Interviewer: How does an antibody grip a helical surface that mixes oily rings with charged groups? The target is ubiquinol cytochrome c reductase subunit 6 from Ectocarpus.

Target: MDDDEPVDPLTGIRATCGETTACSATMSEYKACVERVTSKGFGTCEPWFFDYISCVDKCAAPKIMKATK

Starting Fv: VH: EVQLQQSGPELVKPGASVKMSCKASGYTFTDNVMHWNKQSHGKSLEWIGYILVLFGDTGYNHKFKGKATLTVDKSSSTAYMDVRTLTSEDSAVYYCGRKSPNSGPYWGQGTTLTVSS VL: DVLMTQTPLSLPVSLGDQASISCRSSQTLLHSNGNTYLEWYLQKPGQSPKLLIYKVSNRASGVPDRFSGSGSGTDFTLKISRVEAEDLGVYYCFQRLHTPYTFGGGTKLEIK

Computed backbone of the complex, before any changes:
Amino acid sequence: MDDDEPVDPLTGIRATCGETTACSATMSEYKACVERVTSKGFGTCEPWFFDYISCVDKCAAPKIMKATK
Amino acid sequence: EVQLQQSGPELVKPGASVKMSCKASGYTFTDNVMHWNKQSHGKSLEWIGYILVLFGDTGYNHKFKGKATLTVDKSSSTAYMDVRTLTSEDSAVYYCGRKSPNSGPYWGQGTTLTVSS
Amino acid sequence: DVLMTQTPLSLPVSLGDQASISCRSSQTLLHSNGNTYLEWYLQKPGQSPKLLIYKVSNRASGVPDRFSGSGSGTDFTLKISRVEAEDLGVYYCFQRLHTPYTFGGGTKLEIK
Repeated sequence: MDDDEPVDPLTGIRATCGETTACSATMSEYKACVERVTSKGFGTCEPWFFDYISCVDKCAAPKIMKATK
Repeated sequence: EVQLQQSGPELVKPGASVKMSCKASGYTFTDNVMHWNKQSHGKSLEWIGYILVLFGDTGYNHKFKGKATLTVDKSSSTAYMDVRTLTSEDSAVYYCGRKSPNSGPYWGQGTTLTVSS
Repeated sequence: DVLMTQTPLSLPVSLGDQASISCRSSQTLLHSNGNTYLEWYLQKPGQSPKLLIYKVSNRASGVPDRFSGSGSGTDFTLKISRVEAEDLGVYYCFQRLHTPYTFGGGTKLEIK
């Protein structure tokens, strides 16, 4: 989590959420999918990508609400 | 509102390459998947592939592997498709389409590619 | 690749008629999670395709309730209870379970 410092506070909140234990786990599953699909030459990682995005969204929502008040 | 604005029509010679664009607005570009589809005149649609915008990872229909290359420029919210080694069989309308976990796909207006000698 | 076969290829109707379009896949579209990944699209003349139905029977936002989808496994049907002029165009089924994702050949709904 180095400093391509986000211009938008939402970007920073989402980056922090991506580093939580839960969302890091979904990221690991996503990366495993990318390696499998690359090795096989077929398949889709779209569901794993959406799992990660959904995890970040769930973490970020209360933080965004707090930041805007 | 969601908008996908695709680049204008292309007329090119066989053997050339073309890079067409799909500019997104009205949603968070990086949290989405961009799909590309081909529609040849008078024929059904073919799925070309996707790009997972946040990470840049791609998946391709085997028929288009080595033929099409999908990229994104996150700073301009624009997806690109480069089609190489063009033949008359590549003449088609090409659509981008964005999908999120809970909505879509929503399609752009299409880019017409004509490959003519 | 999963072959998606639509029938009929052309479906002439009068306004107000019921229309029925069939789609058969060469492999089951049922996922172990219980979902079936079959979609229906309408492409009106001069327009890009628009989603009508996802997961067999769920209408997309803004789609009128005269559109209904049904089926399971490999056999699917789209029905339009009372055809209106705005319903004319080409209908495609599409599967999103097996890569490459594949479309049916299309069914043109047109006035008799």

Designer: The rings need nonpolar cover and the charges need partners. Structures and outcomes here are model predictions, untested by experiment. HC and LC mark the antibody's heavy and light chains, each numbered sequentially; unmarked residues are the target's.

Interviewer: What does HC p.Phe55Ser do?

Designer: This CDR-H2 ring lies against Met27, Tyr30, Phe49 and Tyr52. The replacement is expected to hurt. Serine touches and hydrogen-bonds to Tyr30, which apparently cannot offset the lost packing in this setting.

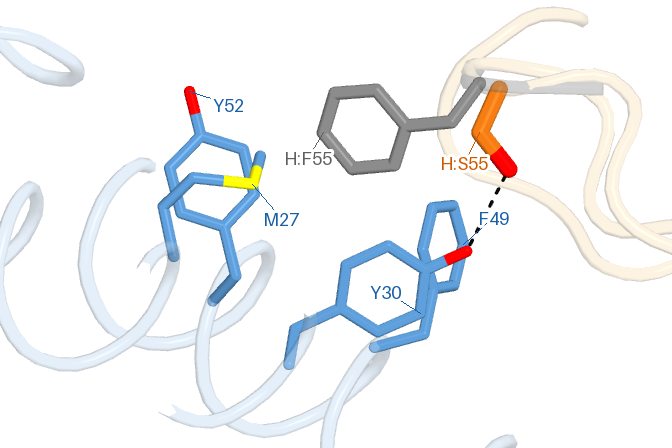
HC p.Phe55Ser near Met27, Tyr30, Phe49 and Tyr52, with the old side chain gray, the new orange and target residues blue. Throughout, dashed lines are the polar contacts of just the one model drawn; only those that persist from model to model count as bonds in the text.

Interviewer: And HC p.Leu52Phe/p.Asp57Asn?

Designer: In the same loop, the leucine meets Tyr30, Cys45 and Phe49, while the aspartate hydrogen-bonds to Tyr30 and contacts Val34. This candidate comes out behind in the prediction. Phenylalanine also reaches Glu46, but asparagine only grazes its neighbors, and HC Tyr50 leaves Thr44. The missing hydrogen bond may matter.

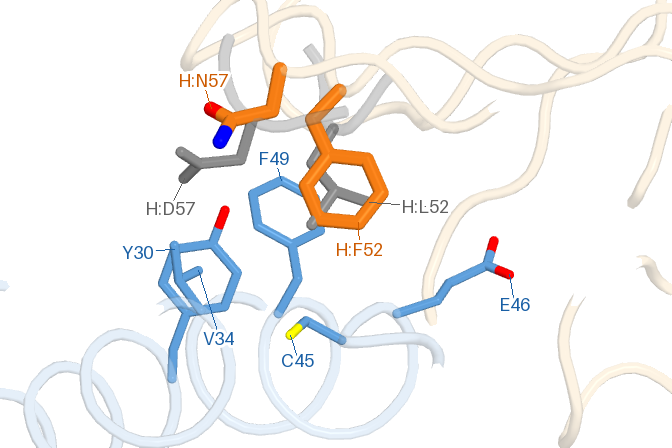
HC p.Leu52Phe/p.Asp57Asn with Tyr30, Val34, Cys45, Glu46 and Phe49.

Interviewer: What about HC p.Leu52Phe alone?

Designer: Replacing just that leucine, beside Tyr30, Cys45 and Phe49, is expected to enhance affinity, giving a new running best. The ring keeps those neighbors and adds Glu46, probably filling the space better, though HC Tyr50 again leaves Thr44. That implicates asparagine in the previous setback.

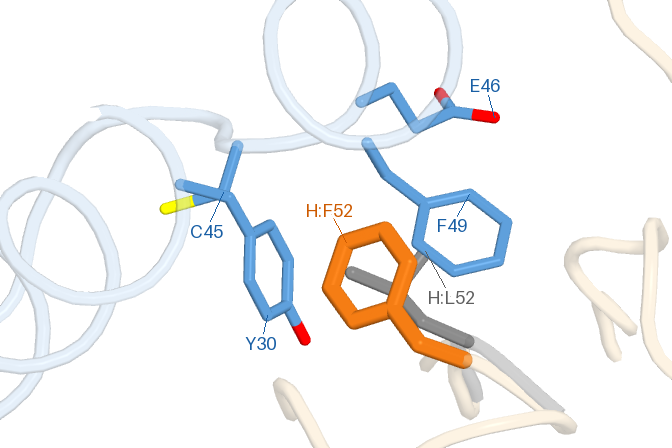
HC p.Leu52Phe with Tyr30, Cys45, Glu46 and Phe49.

Interviewer: How does LC p.Tyr37Thr/p.Thr99Ser fare?

Designer: The CDR-L1 tyrosine brushes Pro47; the CDR-L3 threonine rests on Gly43 and Thr44, hydrogen-bonding to the Gly43 backbone. The prediction is about level, so the running best stays. Contacts with Pro47 and Thr44 fade, but serine's hydroxyl preserves the bond, perhaps the more useful feature.

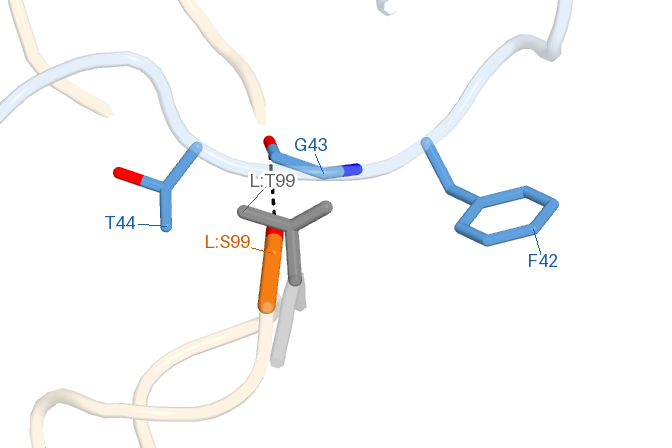
LC p.Thr99Ser with Phe42, Gly43 and Thr44.

Interviewer: And HC p.Asp31Tyr/LC p.Tyr101Trp?

Designer: The CDR-H1 aspartate forms a salt bridge with Arg14 and touches Ile53, near the like-charged Asp57. The CDR-L3 tyrosine hydrogen-bonds to Thr44 and Glu46. The pair is expected to hurt badly, and no reliable binding arrangement emerges. Losing either the charge or the hydroxyl could be responsible.

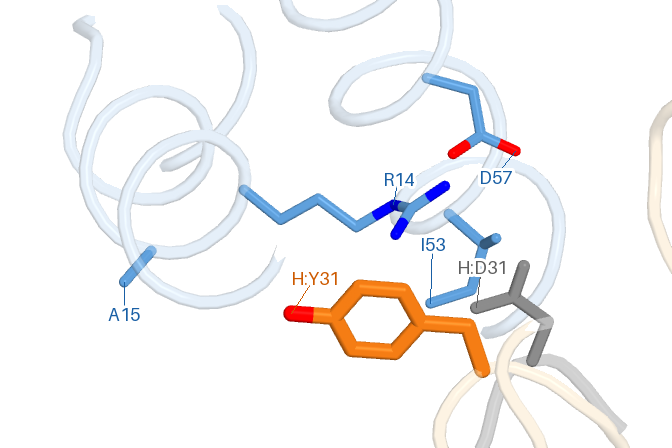
HC p.Asp31Tyr with Arg14, Ala15, Ile53 and Asp57.

Interviewer: What happens with HC p.Tyr50Phe/p.Leu54Gln?

Designer: In CDR-H2, the tyrosine hydrogen-bonds to the Cys45 backbone and the leucine leans on Phe49. This candidate comes out far behind in the prediction, with its placement uncertain. Deleting a hydroxyl and putting a polar amide beside a ring are both plausible causes.

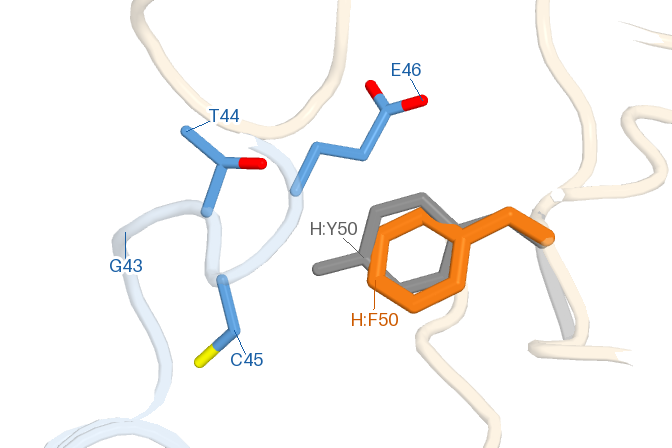
HC p.Tyr50Phe, laid onto the earlier design's pose, with Gly43, Thr44, Cys45 and Glu46.

Interviewer: And LC p.Leu97His?

Designer: This CDR-L3 leucine hardly reaches Thr44. Predicted affinity holds steady, and the replacement is not kept. Histidine is equally peripheral, which likely explains it.

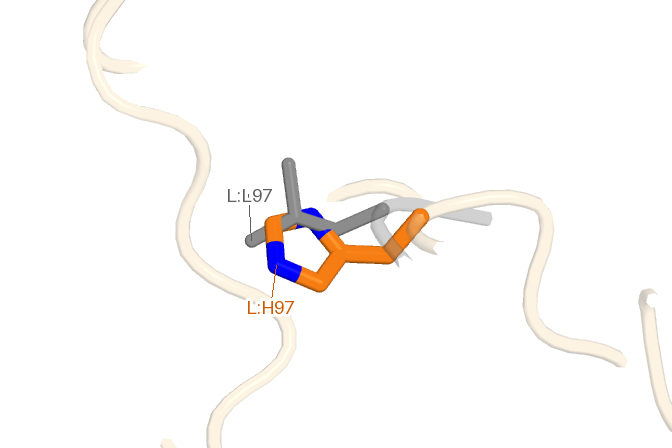
LC p.Leu97His, with no target residue close enough to draw.

Interviewer: What about HC p.Phe52Trp?

Designer: The phenylalanine nestles among Tyr30, Cys45, Glu46 and Phe49. Tryptophan is expected to reduce affinity sharply, and the complex cannot be placed with confidence. The space seems to suit one ring better than either leucine or a bulky fused pair.

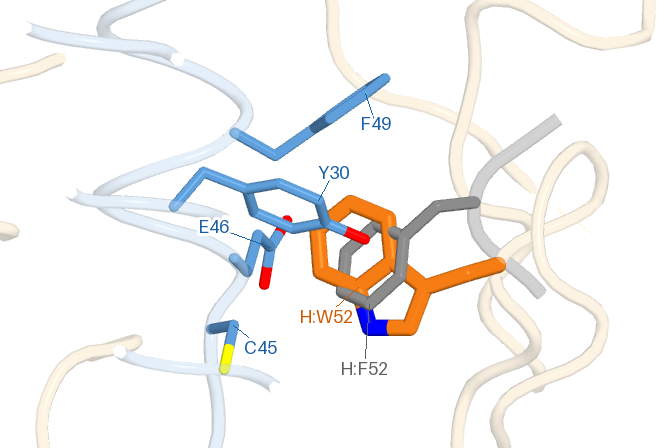
HC p.Phe52Trp with Tyr30, Cys45, Glu46 and Phe49.

Interviewer: How about HC p.Phe55Ser/p.Pro101Val?

Designer: The phenylalanine covers Met27, Tyr30, Phe49 and Tyr52; the CDR-H3 proline meets Phe50 and Ile53. Together the replacements are expected to help, and both enter the running best. Serine hydrogen-bonds to Tyr30, while valine retains proline's partners and adds Ser54. Since serine alone fared worse, valine's wider reach may be the reason, but valine is never tried alone, and HC Phe52 is now present too.

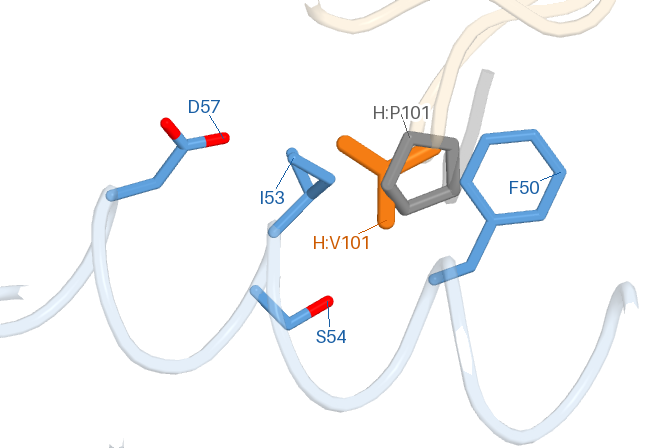
HC p.Pro101Val with Phe50, Ile53, Ser54 and Asp57.

Interviewer: And LC p.Leu97Arg?

Designer: The leucine only skims Thr44. The prediction barely moves, so leucine stays. Arginine skims it too, apparently finding no partner for its charge.

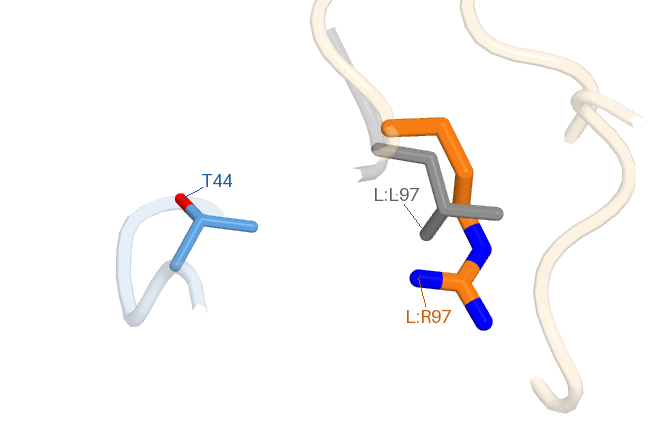
LC p.Leu97Arg with Thr44.

Interviewer: What does HC p.Lys99Arg do?

Designer: This CDR-H3 lysine lies against Phe50. The replacement is expected to make little difference and is set aside. Arginine makes the same contact, suggesting either long, positive side chain serves.

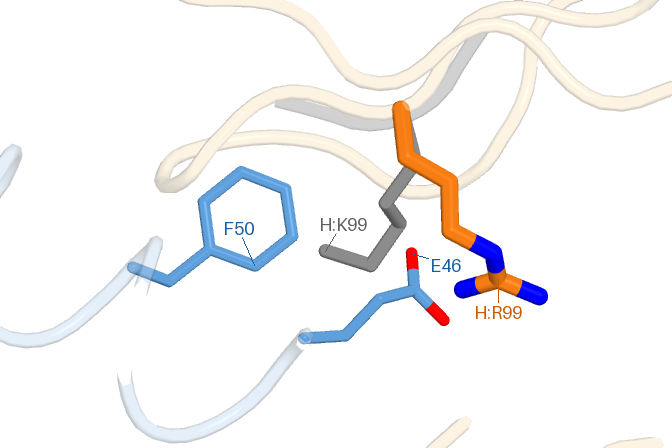
HC p.Lys99Arg with Glu46 and Phe50.

Interviewer: And HC p.Ser100Ile/LC p.Tyr37Phe?

Designer: The CDR-H3 serine grazes Phe50, and the tyrosine grazes Pro47. The candidate comes out level in the prediction, leaving the running best unchanged. Isoleucine remains marginal and phenylalanine has no lasting contact, so the added oiliness probably buries little.

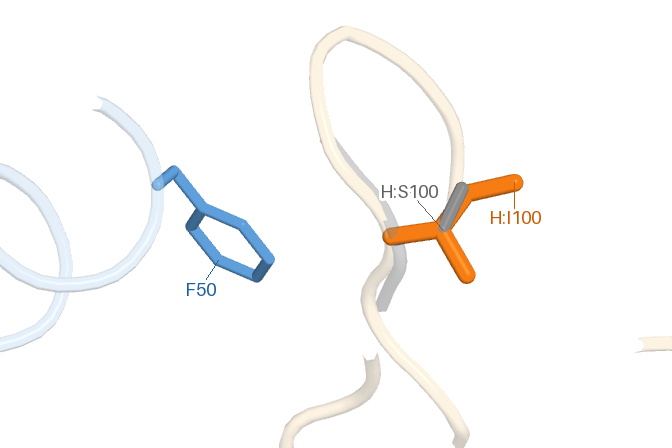
HC p.Ser100Ile with Phe50.

Interviewer: What about HC p.Tyr50Val?

Designer: The tyrosine bonds to the Cys45 backbone and now presses on Glu46. Valine is expected to hurt greatly. It scarcely reaches Thr44, and the antibody shifts: HC Trp47, HC Tyr60 and HC His62 pick up Thr44, Gly43 and Phe42 respectively, while HC Val33 leaves Glu46 and LC Thr99 loses its Gly43 bond. Phenylalanine here also lacked the hydroxyl, so that group may anchor the arrangement.

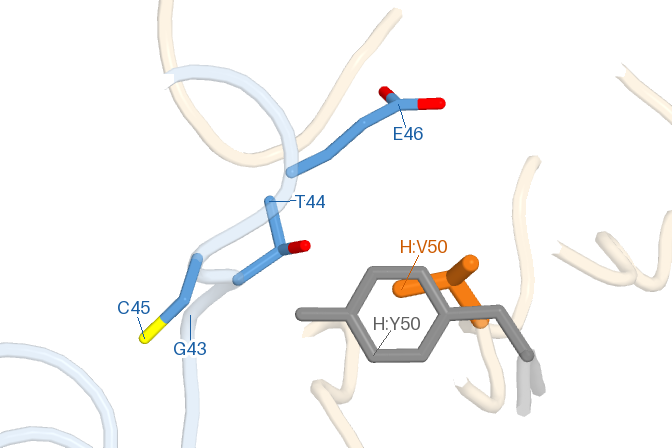
HC p.Tyr50Val with Gly43, Thr44, Cys45 and Glu46.

Interviewer: And LC p.Tyr101Gly?

Designer: This tyrosine both contacts and hydrogen-bonds to Thr44 and Glu46. Removing it is expected to reduce affinity greatly. Glycine reaches nothing, HC Tyr50 loses Cys45 and Glu46, and LC Thr99 leaves Thr44, although HC Ser55 settles against Tyr30. The tyrosine seems to brace its neighbors, a role tryptophan may not have filled either.

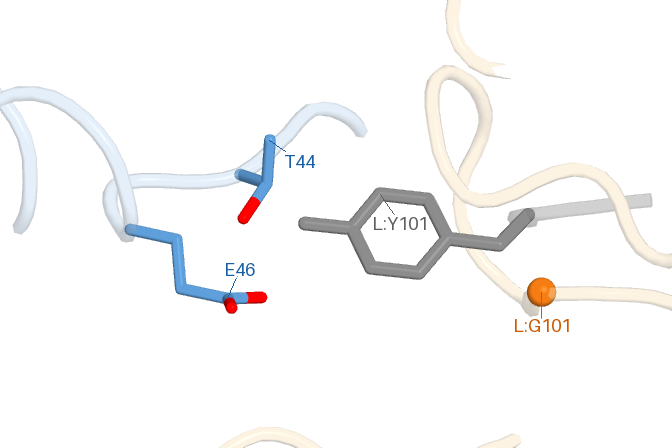
LC p.Tyr101Gly with Thr44 and Glu46.

Interviewer: How does HC p.Pro105Ala/LC p.Leu97Arg fare?

Designer: The CDR-H3 proline has no stable target contact, and the leucine just brushes Thr44. The pair comes out ahead in the prediction and is kept. Neither position gains contacts, so these offer no explanation. Arginine alone was neutral, pointing to alanine or the combination, possibly through loop shape.

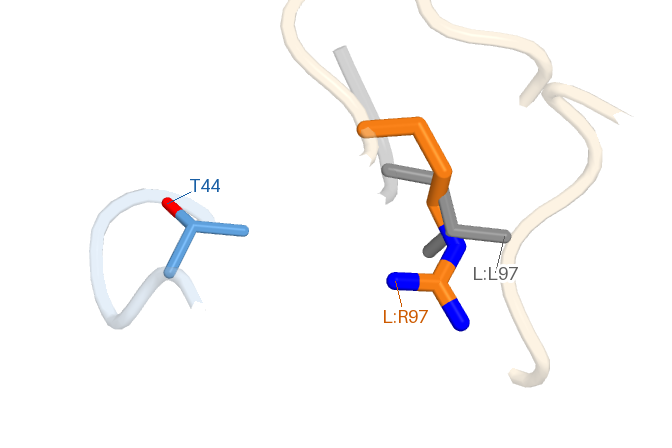
LC p.Leu97Arg with Thr44.

Interviewer: Which design is best overall?

Designer: That one, combining HC p.Leu52Phe/p.Phe55Ser/p.Pro101Val/p.Pro105Ala with LC p.Leu97Arg. It comes out far ahead of the start in the prediction, with a confidently modelled interface.

Final Fv: VH: EVQLQQSGPELVKPGASVKMSCKASGYTFTDNVMHWNKQSHGKSLEWIGYIFVLSGDTGYNHKFKGKATLTVDKSSSTAYMDVRTLTSEDSAVYYCGRKSVNSGAYWGQGTTLTVSS VL: DVLMTQTPLSLPVSLGDQASISCRSSQTLLHSNGNTYLEWYLQKPGQSPKLLIYKVSNRASGVPDRFSGSGSGTDFTLKISRVEAEDLGVYYCFQRRHTPYTFGGGTKLEIK

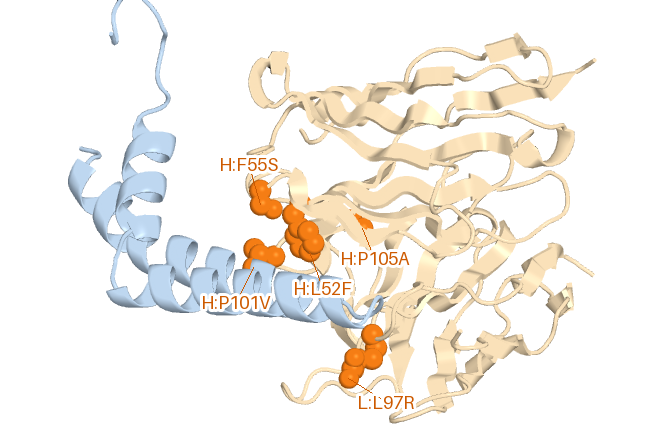
The whole final complex, with the target pale blue, the binder pale orange and side chains that differ from the start as orange spheres.

Interviewer: So what does this target want?

Designer: The predictions favor tyrosines at HC 50 and LC 101, hydrogen-bonding along Thr44 to Glu46. In the final model, Glu46 also takes a hydrogen bond from HC His35 and a salt bridge from LC Arg96. The aromatic face suits moderately sized nonpolar groups: HC Phe52 between Tyr30 and Phe49, HC Leu54 on Phe49, and HC Val33 and HC Val101 on Phe50, beside lysine or arginine at HC 99. Around them, HC Asp57 and HC Ser55 bond to Tyr30, HC Asp31 pairs with Arg14, and a small hydroxyl side chain at LC 99 holds Gly43.

The predictions argue against shrinking either central tyrosine, tryptophan at HC 52, asparagine at HC 57, and serine at HC 55 without the accompanying replacements.